# Shaping an antibody against YdaS

How does an antibody grip a surface that mixes positive and negative charges with small greasy patches and exposed backbone? That is the problem posed by the Pseudomonas antitoxin YdaS, of the YdaST toxin-antitoxin system. Every structure and outcome here is computed rather than measured, and may be mistaken.

The target: MTFDEALKHFGSGKAIGDALGVSTSRVSQCRSSGGFSYPMQCVLEKESGGRLVASRQDVPSAESVKGAVG

The starting antibody Fv: VH: EVQLVESGGGVVQPGGSLRLSCAASGFTFSNYLMHWVRQAPGKGLEWVSVISASGRLKYYADSVKGRFSISRDDSKNSLYLQMNSLRTEDTALYYCAKEAFIPNEPRTGPNVAMDVWGQGTTVTVSS VL: QSVLTQPPSASGTPGQRVTISCSGSSSNIGSNGVNWYQQLPGTAPKLLIYSNNKRPSGVPDRFSGSKSGTSASLAISGLQSEDEADYYCAALDGSPTAVFGGGTKLTVL

Predicted complex (target, then binder):
Amino acid sequence: MTFDEALKHFGSGKAIGDALGVSTSRVSQCRSSGGFSYPMQCVLEKESGGRLVASRQDVPSAESVKGAVG
Amino acid sequence: EVQLVESGGGVVQPGGSLRLSCAASGFTFSNYLMHWVRQAPGKGLEWVSVISASGRLKYYADSVKGRFSISRDDSKNSLYLQMNSLRTEDTALYYCAKEAFIPNEPRTGPNVAMDVWGQGTTVTVSS
Amino acid sequence: QSVLTQPPSASGTPGQRVTISCSGSSSNIGSNGVNWYQQLPGTAPKLLIYSNNKRPSGVPDRFSGSKSGTSASLAISGLQSEDEADYYCAALDGSPTAVFGGGTKLTVL
Repeated sequence: MTFDEALKHFGSGKAIGDALGVSTSRVSQCRSSGGFSYPMQCVLEKESGGRLVASRQDVPSAESVKGAVG
Repeated sequence: EVQLVESGGGVVQPGGSLRLSCAASGFTFSNYLMHWVRQAPGKGLEWVSVISASGRLKYYADSVKGRFSISRDDSKNSLYLQMNSLRTEDTALYYCAKEAFIPNEPRTGPNVAMDVWGQGTTVTVSS
Repeated sequence: QSVLTQPPSASGTPGQRVTISCSGSSSNIGSNGVNWYQQLPGTAPKLLIYSNNKRPSGVPDRFSGSKSGTSASLAISGLQSEDEADYYCAALDGSPTAVFGGGTKLTVL
């Protein structure tokens, strides 16, 4: 799922943070990075009962993420 | 056998409180969203509330917001509805329901498919 | 008035085809999957259709669903006396809340 899809579903950045068990600052970082990691997306998929679906295509650039994590 | 069994209904005066319970069996309770749906005598179904799989997210119909509180205890496979400041219009048969896990498809959009229902518990608010 | 509008009643004779409409808006039926529930007299609702047109296991193929724009339809072919029940459409309405239609009482004549 994209960040915008999660925002539409949960209604706020705070609700996304509650779903993930993270701060609103962390949610803002996900927005700025272009979305959620695949593990985060799996948590949101379960929290939404499948209404949001985890997709590797929606992970922020795998090549950029690989370089940035290093 | 997947089953849901509601309890805790009764007769209460306006302004009173009740706590409904729903005992789940035959499935992994912690994996599913759970709902309360009510039906006033001779009337249609009215969605009341939903709780997320983790229990961290809770949503309510406008008609009950601020008065009702949904919760779950996964160790007891139980769903609850705390009802406060009850009104005569809250008189209904209250069902708990399990939401099916149906991965969203772009052409269809997300579902709210409740695939298992209990038989309900009756709440009567009368002076 | 319900957010999802259904006719309050419908009727048919055994063997006929009956349709039940459900009218909504872009925030519910227009964006989300439609579910249908059957409620036999004195019983809990039963999921009949999900994802607009899919049947759960055990639901006969004479029940079918469709969606066009902001409207949905339940069709029952080969009508039987045991189909006499109340029928409800449902969908998400905005996120994450749900709404039901007002219900349709189907009479088999």

Numbering runs sequentially along each chain, and residues without a chain label belong to the target. Each variant is compared with the parent sequence, the best design so far.

## Heavy-chain serine 30 to aspartate, proline 110 to isoleucine, asparagine 111 to methionine; light-chain serine 95 to arginine

Heavy-chain Pro110 rests on Arg51, light-chain Ser95 hydrogen-bonds to His9, and the other two barely reach the target. Our model suggests these changes severely hinder recognition. No reliable pose emerges, so we cannot single out a cause.

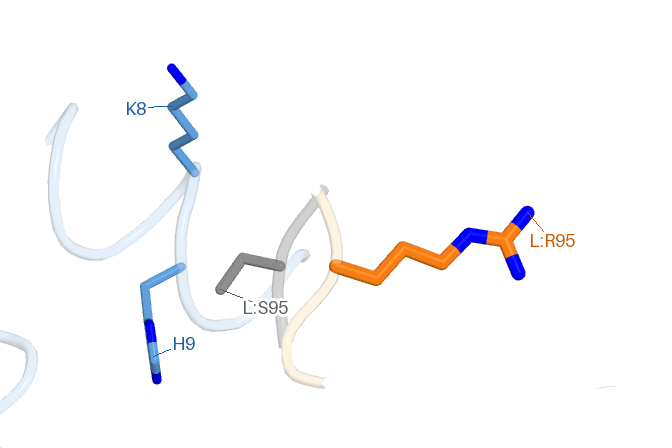
Light-chain serine 95 to arginine near Lys8 and His9, with the old side chain gray, the new orange and target residues blue. These views use one predicted model apiece and draw its polar contacts as dashes; the text follows the consensus of the predictions, so the two can differ.

## Heavy-chain asparagine 31 to glutamate, phenylalanine 101 to histidine

Heavy-chain Asn31 grazes Lys46, while heavy-chain Phe101 lies across Glu45, Gly49 and Gly50. The predicted outcome is strongly negative for binding. The glutamate still only grazes Lys46, and the histidine keeps just Gly49. Glycines expose flat backbone, which a smaller, more polar ring probably covers less well.

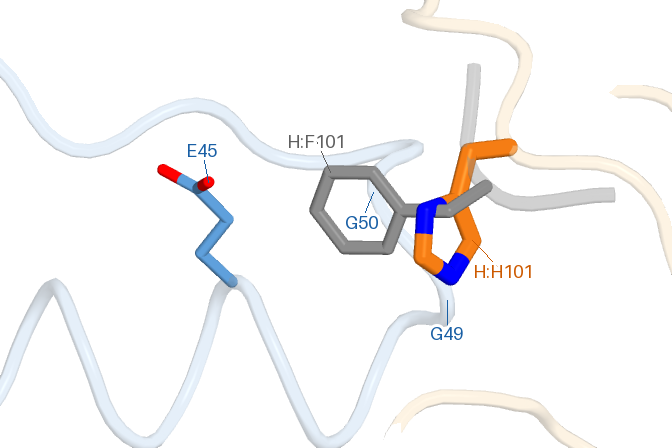
Heavy-chain phenylalanine 101 to histidine beside Glu45, Gly49 and Gly50.

## Heavy-chain isoleucine 102 to proline, asparagine 104 to glycine

Heavy-chain Ile102 skims the target, and heavy-chain Asn104 hydrogen-bonds to the backbone of Gly50 and Arg51. This variant is computed to be far inferior, with no trustworthy pose. Proline restricts a backbone and glycine loosens it, so the loop may lose its shape.

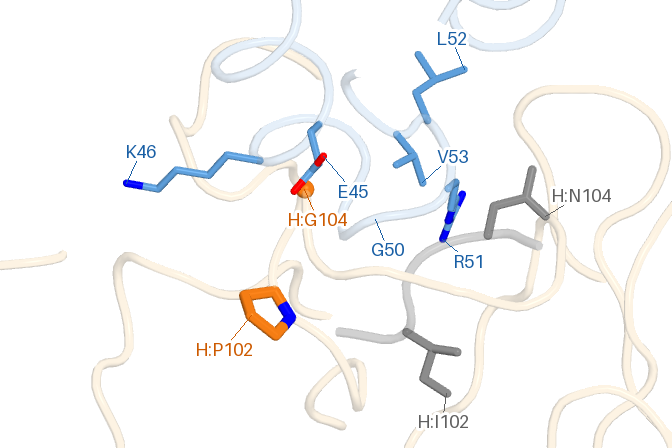
Both changes near Gly50 and Arg51, overlaid on the parent's pose.

## Heavy-chain leucine 33 to glutamine, alanine 53 to isoleucine, leucine 57 to asparagine; light-chain proline 96 to serine

In order, the old residues touch Ser48; Lys46; the patch of Phe10, Ala15 and Ala19; and Arg51. Our model suggests the combination hinders recognition. The asparagine gains hydrogen bonds to the patch's backbone, and the isoleucine stays on Lys46. But the glutamine barely engages and the serine trades Arg51 for His9, losses that may outweigh the gain.

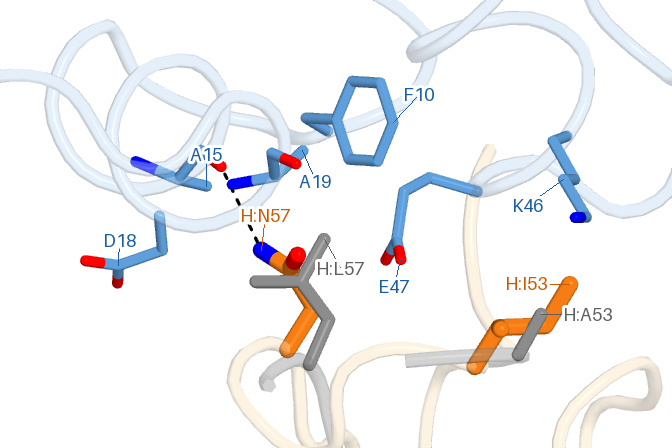
Heavy-chain leucine 57 to asparagine and alanine 53 to isoleucine, with Phe10, Ala19 and Lys46.

## Light-chain proline 96 to arginine

This proline's backbone hydrogen-bonds to Arg51. The computed outcome is positive for binding, and we carry the change forward. The arginine packs against His9 and Phe10 and bonds to the backbone of Lys8 and His9, while heavy-chain Asn111 picks up Arg51. A long hydrogen-bond donor plausibly suits the free carbonyls at this helix end.

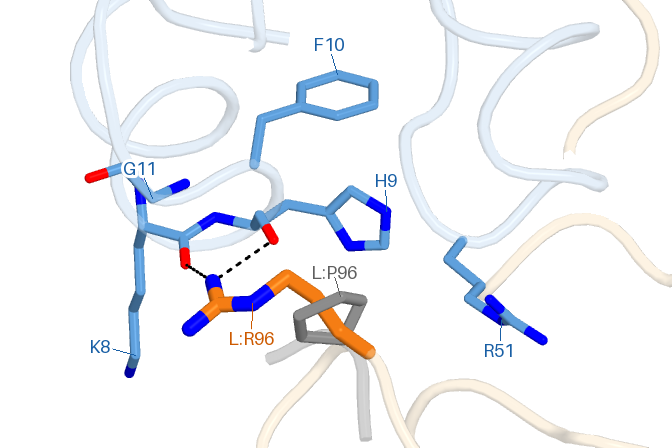
Light-chain proline 96 to arginine beside Lys8, His9 and Phe10.

## Heavy-chain alanine 53 to arginine

The alanine sits against Lys46. Binding is predicted to be inferior to the parent's. The arginine puts positive charge beside that lysine, and heavy-chain Asn31 loses its hold there. Repulsion is the likely reason.

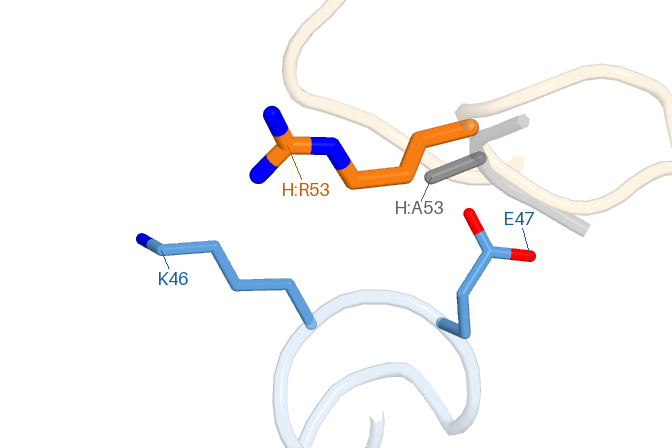
Heavy-chain alanine 53 to arginine beside Lys46 and Glu47.

## Heavy-chain arginine 56 to glutamate, leucine 57 to tyrosine

The arginine lies on Asp18 and Gly21, the leucine on the Phe10 patch. Our model suggests the pair greatly hinders recognition, and it finds no convincing pose. Glutamate might repel Asp18, or tyrosine might crowd the patch.

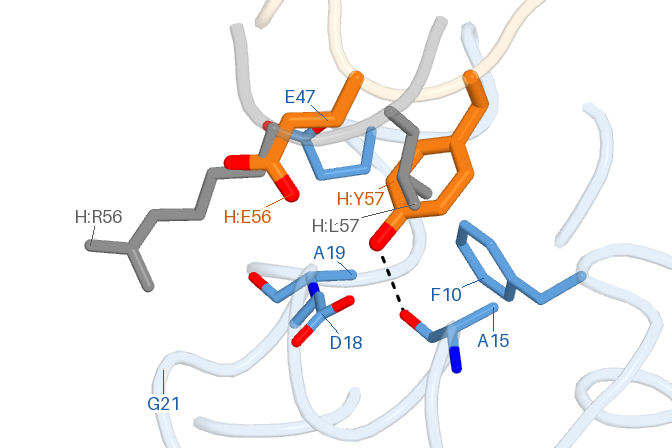
Both changes near Phe10, Asp18 and Ala19.

## Heavy-chain leucine 57 to glutamate; light-chain arginine 96 to leucine

Both old residues touch Phe10, and the arginine also bonds to target backbone. The computed effect on binding is sharply negative, without a dependable pose. Leucine cannot replace those side-chain bonds, and burying glutamate against a greasy patch is probably costly.

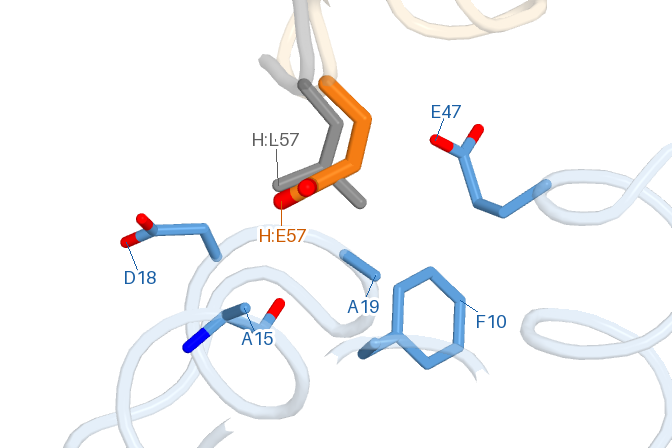
Heavy-chain leucine 57 to glutamate near Phe10, Ala15 and Ala19.

## Heavy-chain alanine 53 to valine; light-chain glycine 33 to serine

The alanine touches Lys46, while the glycine makes no lasting contact. This variant is predicted to be superior and becomes the parent sequence. Valine reaches Glu47 as well, and the serine stays off the target. Extra uncharged packing may explain the gain, though neither change is tested alone.

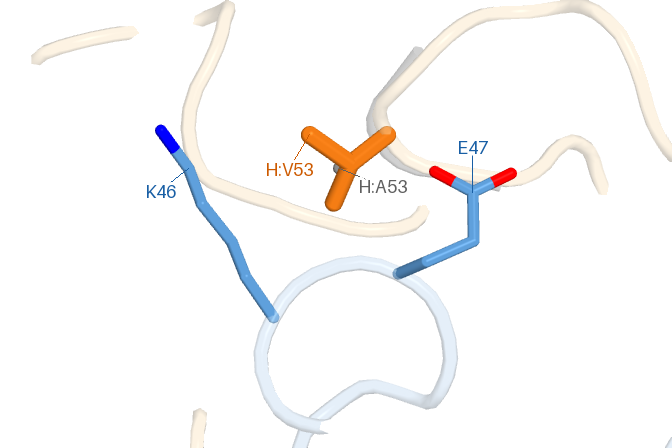
Heavy-chain alanine 53 to valine beside Lys46 and Glu47.

## Heavy-chain valine 53 to phenylalanine, arginine 56 to valine, alanine 100 to tyrosine; light-chain leucine 92 to alanine

In order, these residues meet Lys46 and Glu47; Asp18 and Ala19; Gly49, faintly; and Arg51. Our model suggests recognition suffers badly. With no credible pose, crowding by the rings and loss of the arginine's hydrogen bonds remain guesses.

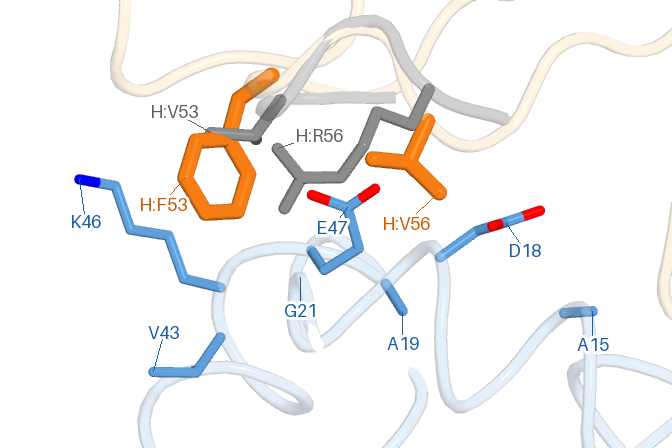
Heavy-chain arginine 56 to valine and valine 53 to phenylalanine near Asp18 and Lys46, overlaid on the parent's pose.

## Heavy-chain valine 53 to alanine, arginine 56 to glycine, isoleucine 102 to leucine, asparagine 104 to tyrosine

The valine packs on Lys46 and Glu47, the arginine bonds to Asp18 and Ala19, and the isoleucine and asparagine sit by Gly50. The predicted outcome is heavily negative for binding. Leucine and tyrosine preserve their predecessors' contacts, but alanine lets go of Glu47 and glycine loses the arginine's bonds. The trimmed side chains are therefore the likelier cause.

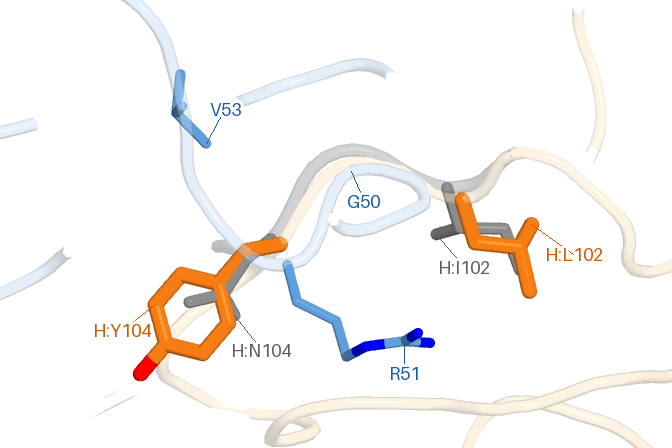
Heavy-chain asparagine 104 to tyrosine and isoleucine 102 to leucine near Gly50 and Arg51.

## Heavy-chain leucine 57 to isoleucine

The leucine covers Phe10, Ala15, Asp18 and Ala19. Predicted binding is on par with the parent sequence, which we keep. Isoleucine covers the same ground and adds Glu47, while light-chain Arg96 slips off Phe10. Either branching pattern apparently fits.

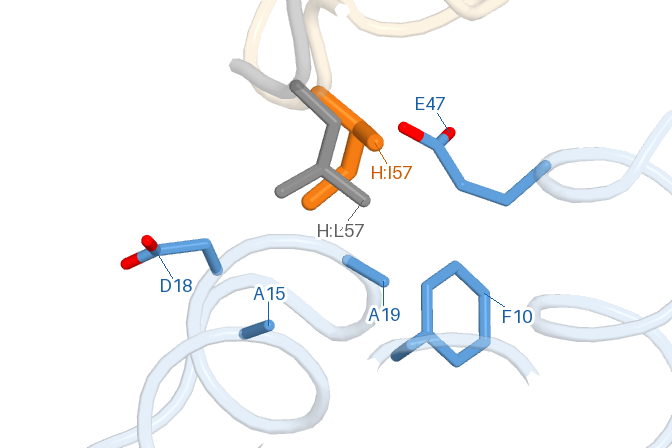
Heavy-chain leucine 57 to isoleucine among Phe10, Ala19 and Glu47.

## Heavy-chain tyrosine 32 to histidine, leucine 57 to asparagine, alanine 113 to valine; light-chain serine 95 to aspartate

The leucine occupies the Phe10 patch, the serine touches His9, and the others make no steady contact. Our model suggests these changes enhance recognition, so all are carried forward. Aspartate forms a salt bridge with Lys8, and asparagine bonds to the backbone of Ala15 and Ala19. Histidine and valine stay clear of the target. The new polar contacts plausibly help, but this asparagine also appeared in a weaker variant, so credit is uncertain.

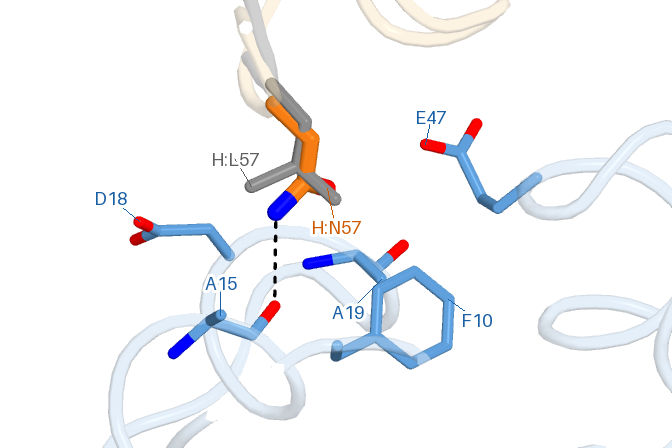
Heavy-chain leucine 57 to asparagine beside Phe10, Ala15 and Ala19.

## Heavy-chain asparagine 57 to valine, phenylalanine 101 to arginine; light-chain aspartate 95 to tryptophan, arginine 96 to histidine

The heavy-chain pair holds the Phe10 patch and the Gly49 loop, while the light-chain pair grips Lys8 and His9. The computed outcome is strongly negative for binding. Valine loses the backbone bonds, tryptophan loses the salt bridge, and the new arginine and histidine scarcely engage. Several anchors seem to fail together.

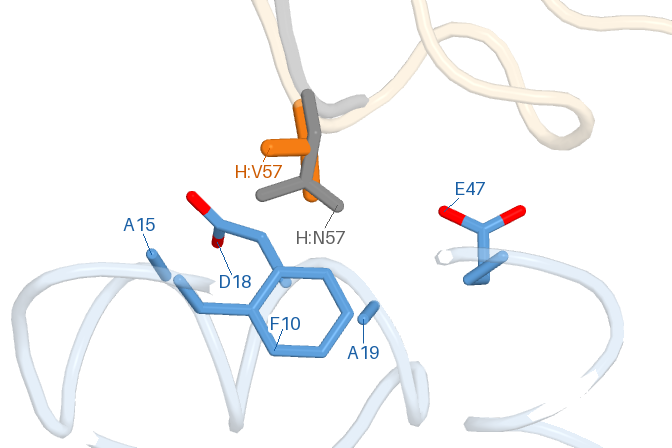
Heavy-chain asparagine 57 to valine near Phe10, Asp18 and Ala19.

## Heavy-chain serine 30 to proline, tyrosine 59 to leucine, phenylalanine 101 to tryptophan, valine 112 to leucine

The serine has no steady partner, the tyrosine brushes Phe10, the phenylalanine covers Gly49 and Gly50, and the valine meets Arg51. The variant is predicted to be far inferior. Tryptophan may be too large, but without a reliable pose we cannot tell.

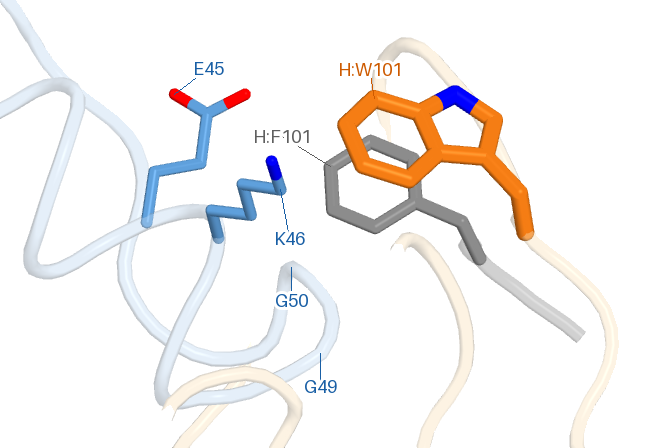
Heavy-chain phenylalanine 101 to tryptophan near Glu45, Gly49 and Gly50, overlaid on the parent's pose.

## Heavy-chain serine 54 to arginine

The serine hydrogen-bonds to Glu47 through both side chain and backbone. Our model suggests recognition is essentially unaffected, so the parent stays. Arginine keeps the backbone bond and reaches Ala19, but heavy-chain Arg56 loses its bond to Asp18. The gains and losses probably cancel.

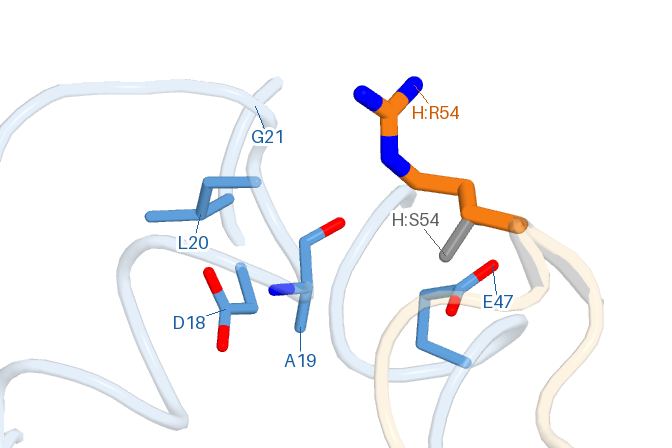
Heavy-chain serine 54 to arginine near Asp18, Ala19 and Glu47.

## What this target wants

The best design carries heavy-chain His32, Val53, Asn57 and Val113, with light-chain Ser33, Asp95 and Arg96. It has a confidently modelled interface and is predicted to bind far better than the start.

Its sequence: VH: EVQLVESGGGVVQPGGSLRLSCAASGFTFSNHLMHWVRQAPGKGLEWVSVISVSGRNKYYADSVKGRFSISRDDSKNSLYLQMNSLRTEDTALYYCAKEAFIPNEPRTGPNVVMDVWGQGTTVTVSS VL: QSVLTQPPSASGTPGQRVTISCSGSSSNIGSNSVNWYQQLPGTAPKLLIYSNNKRPSGVPDRFSGSKSGTSASLAISGLQSEDEADYYCAALDGDRTAVFGGGTKLTVL

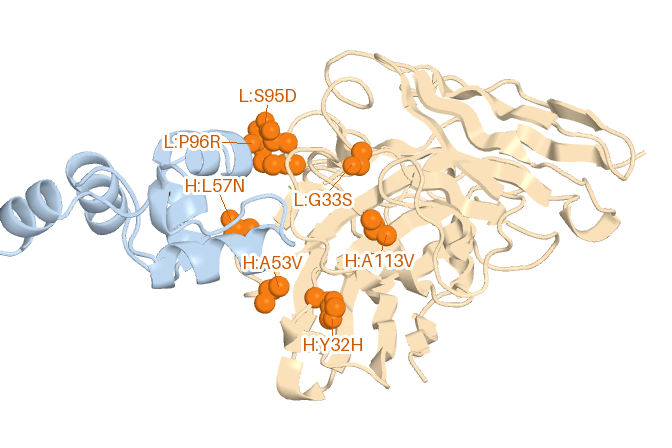
The final complex, target pale blue and binder pale orange, with changed side chains as orange spheres.

On the light chain, the predictions favor arginine at 96 for the backbone of Lys8 and His9 and, less certainly, an acid at 95 facing Lys8.

On the heavy chain, they favor a compact, uncharged side chain at 53 against Lys46, and hydrogen bonds to Glu47 from 52 and 54. They keep arginine at 56 by Asp18, with asparagine or a leucine-sized hydrophobe at 57. Phenylalanine at 101 covers the glycines, while heavy-chain Glu99 pairs with Arg51 and positions 104 and 110 to 112 surround it.

The clearest thing to avoid is positive charge beside Lys46. Replacing heavy-chain Arg56 or Phe101 also consistently accompanies much weaker predicted binding, although always alongside other changes.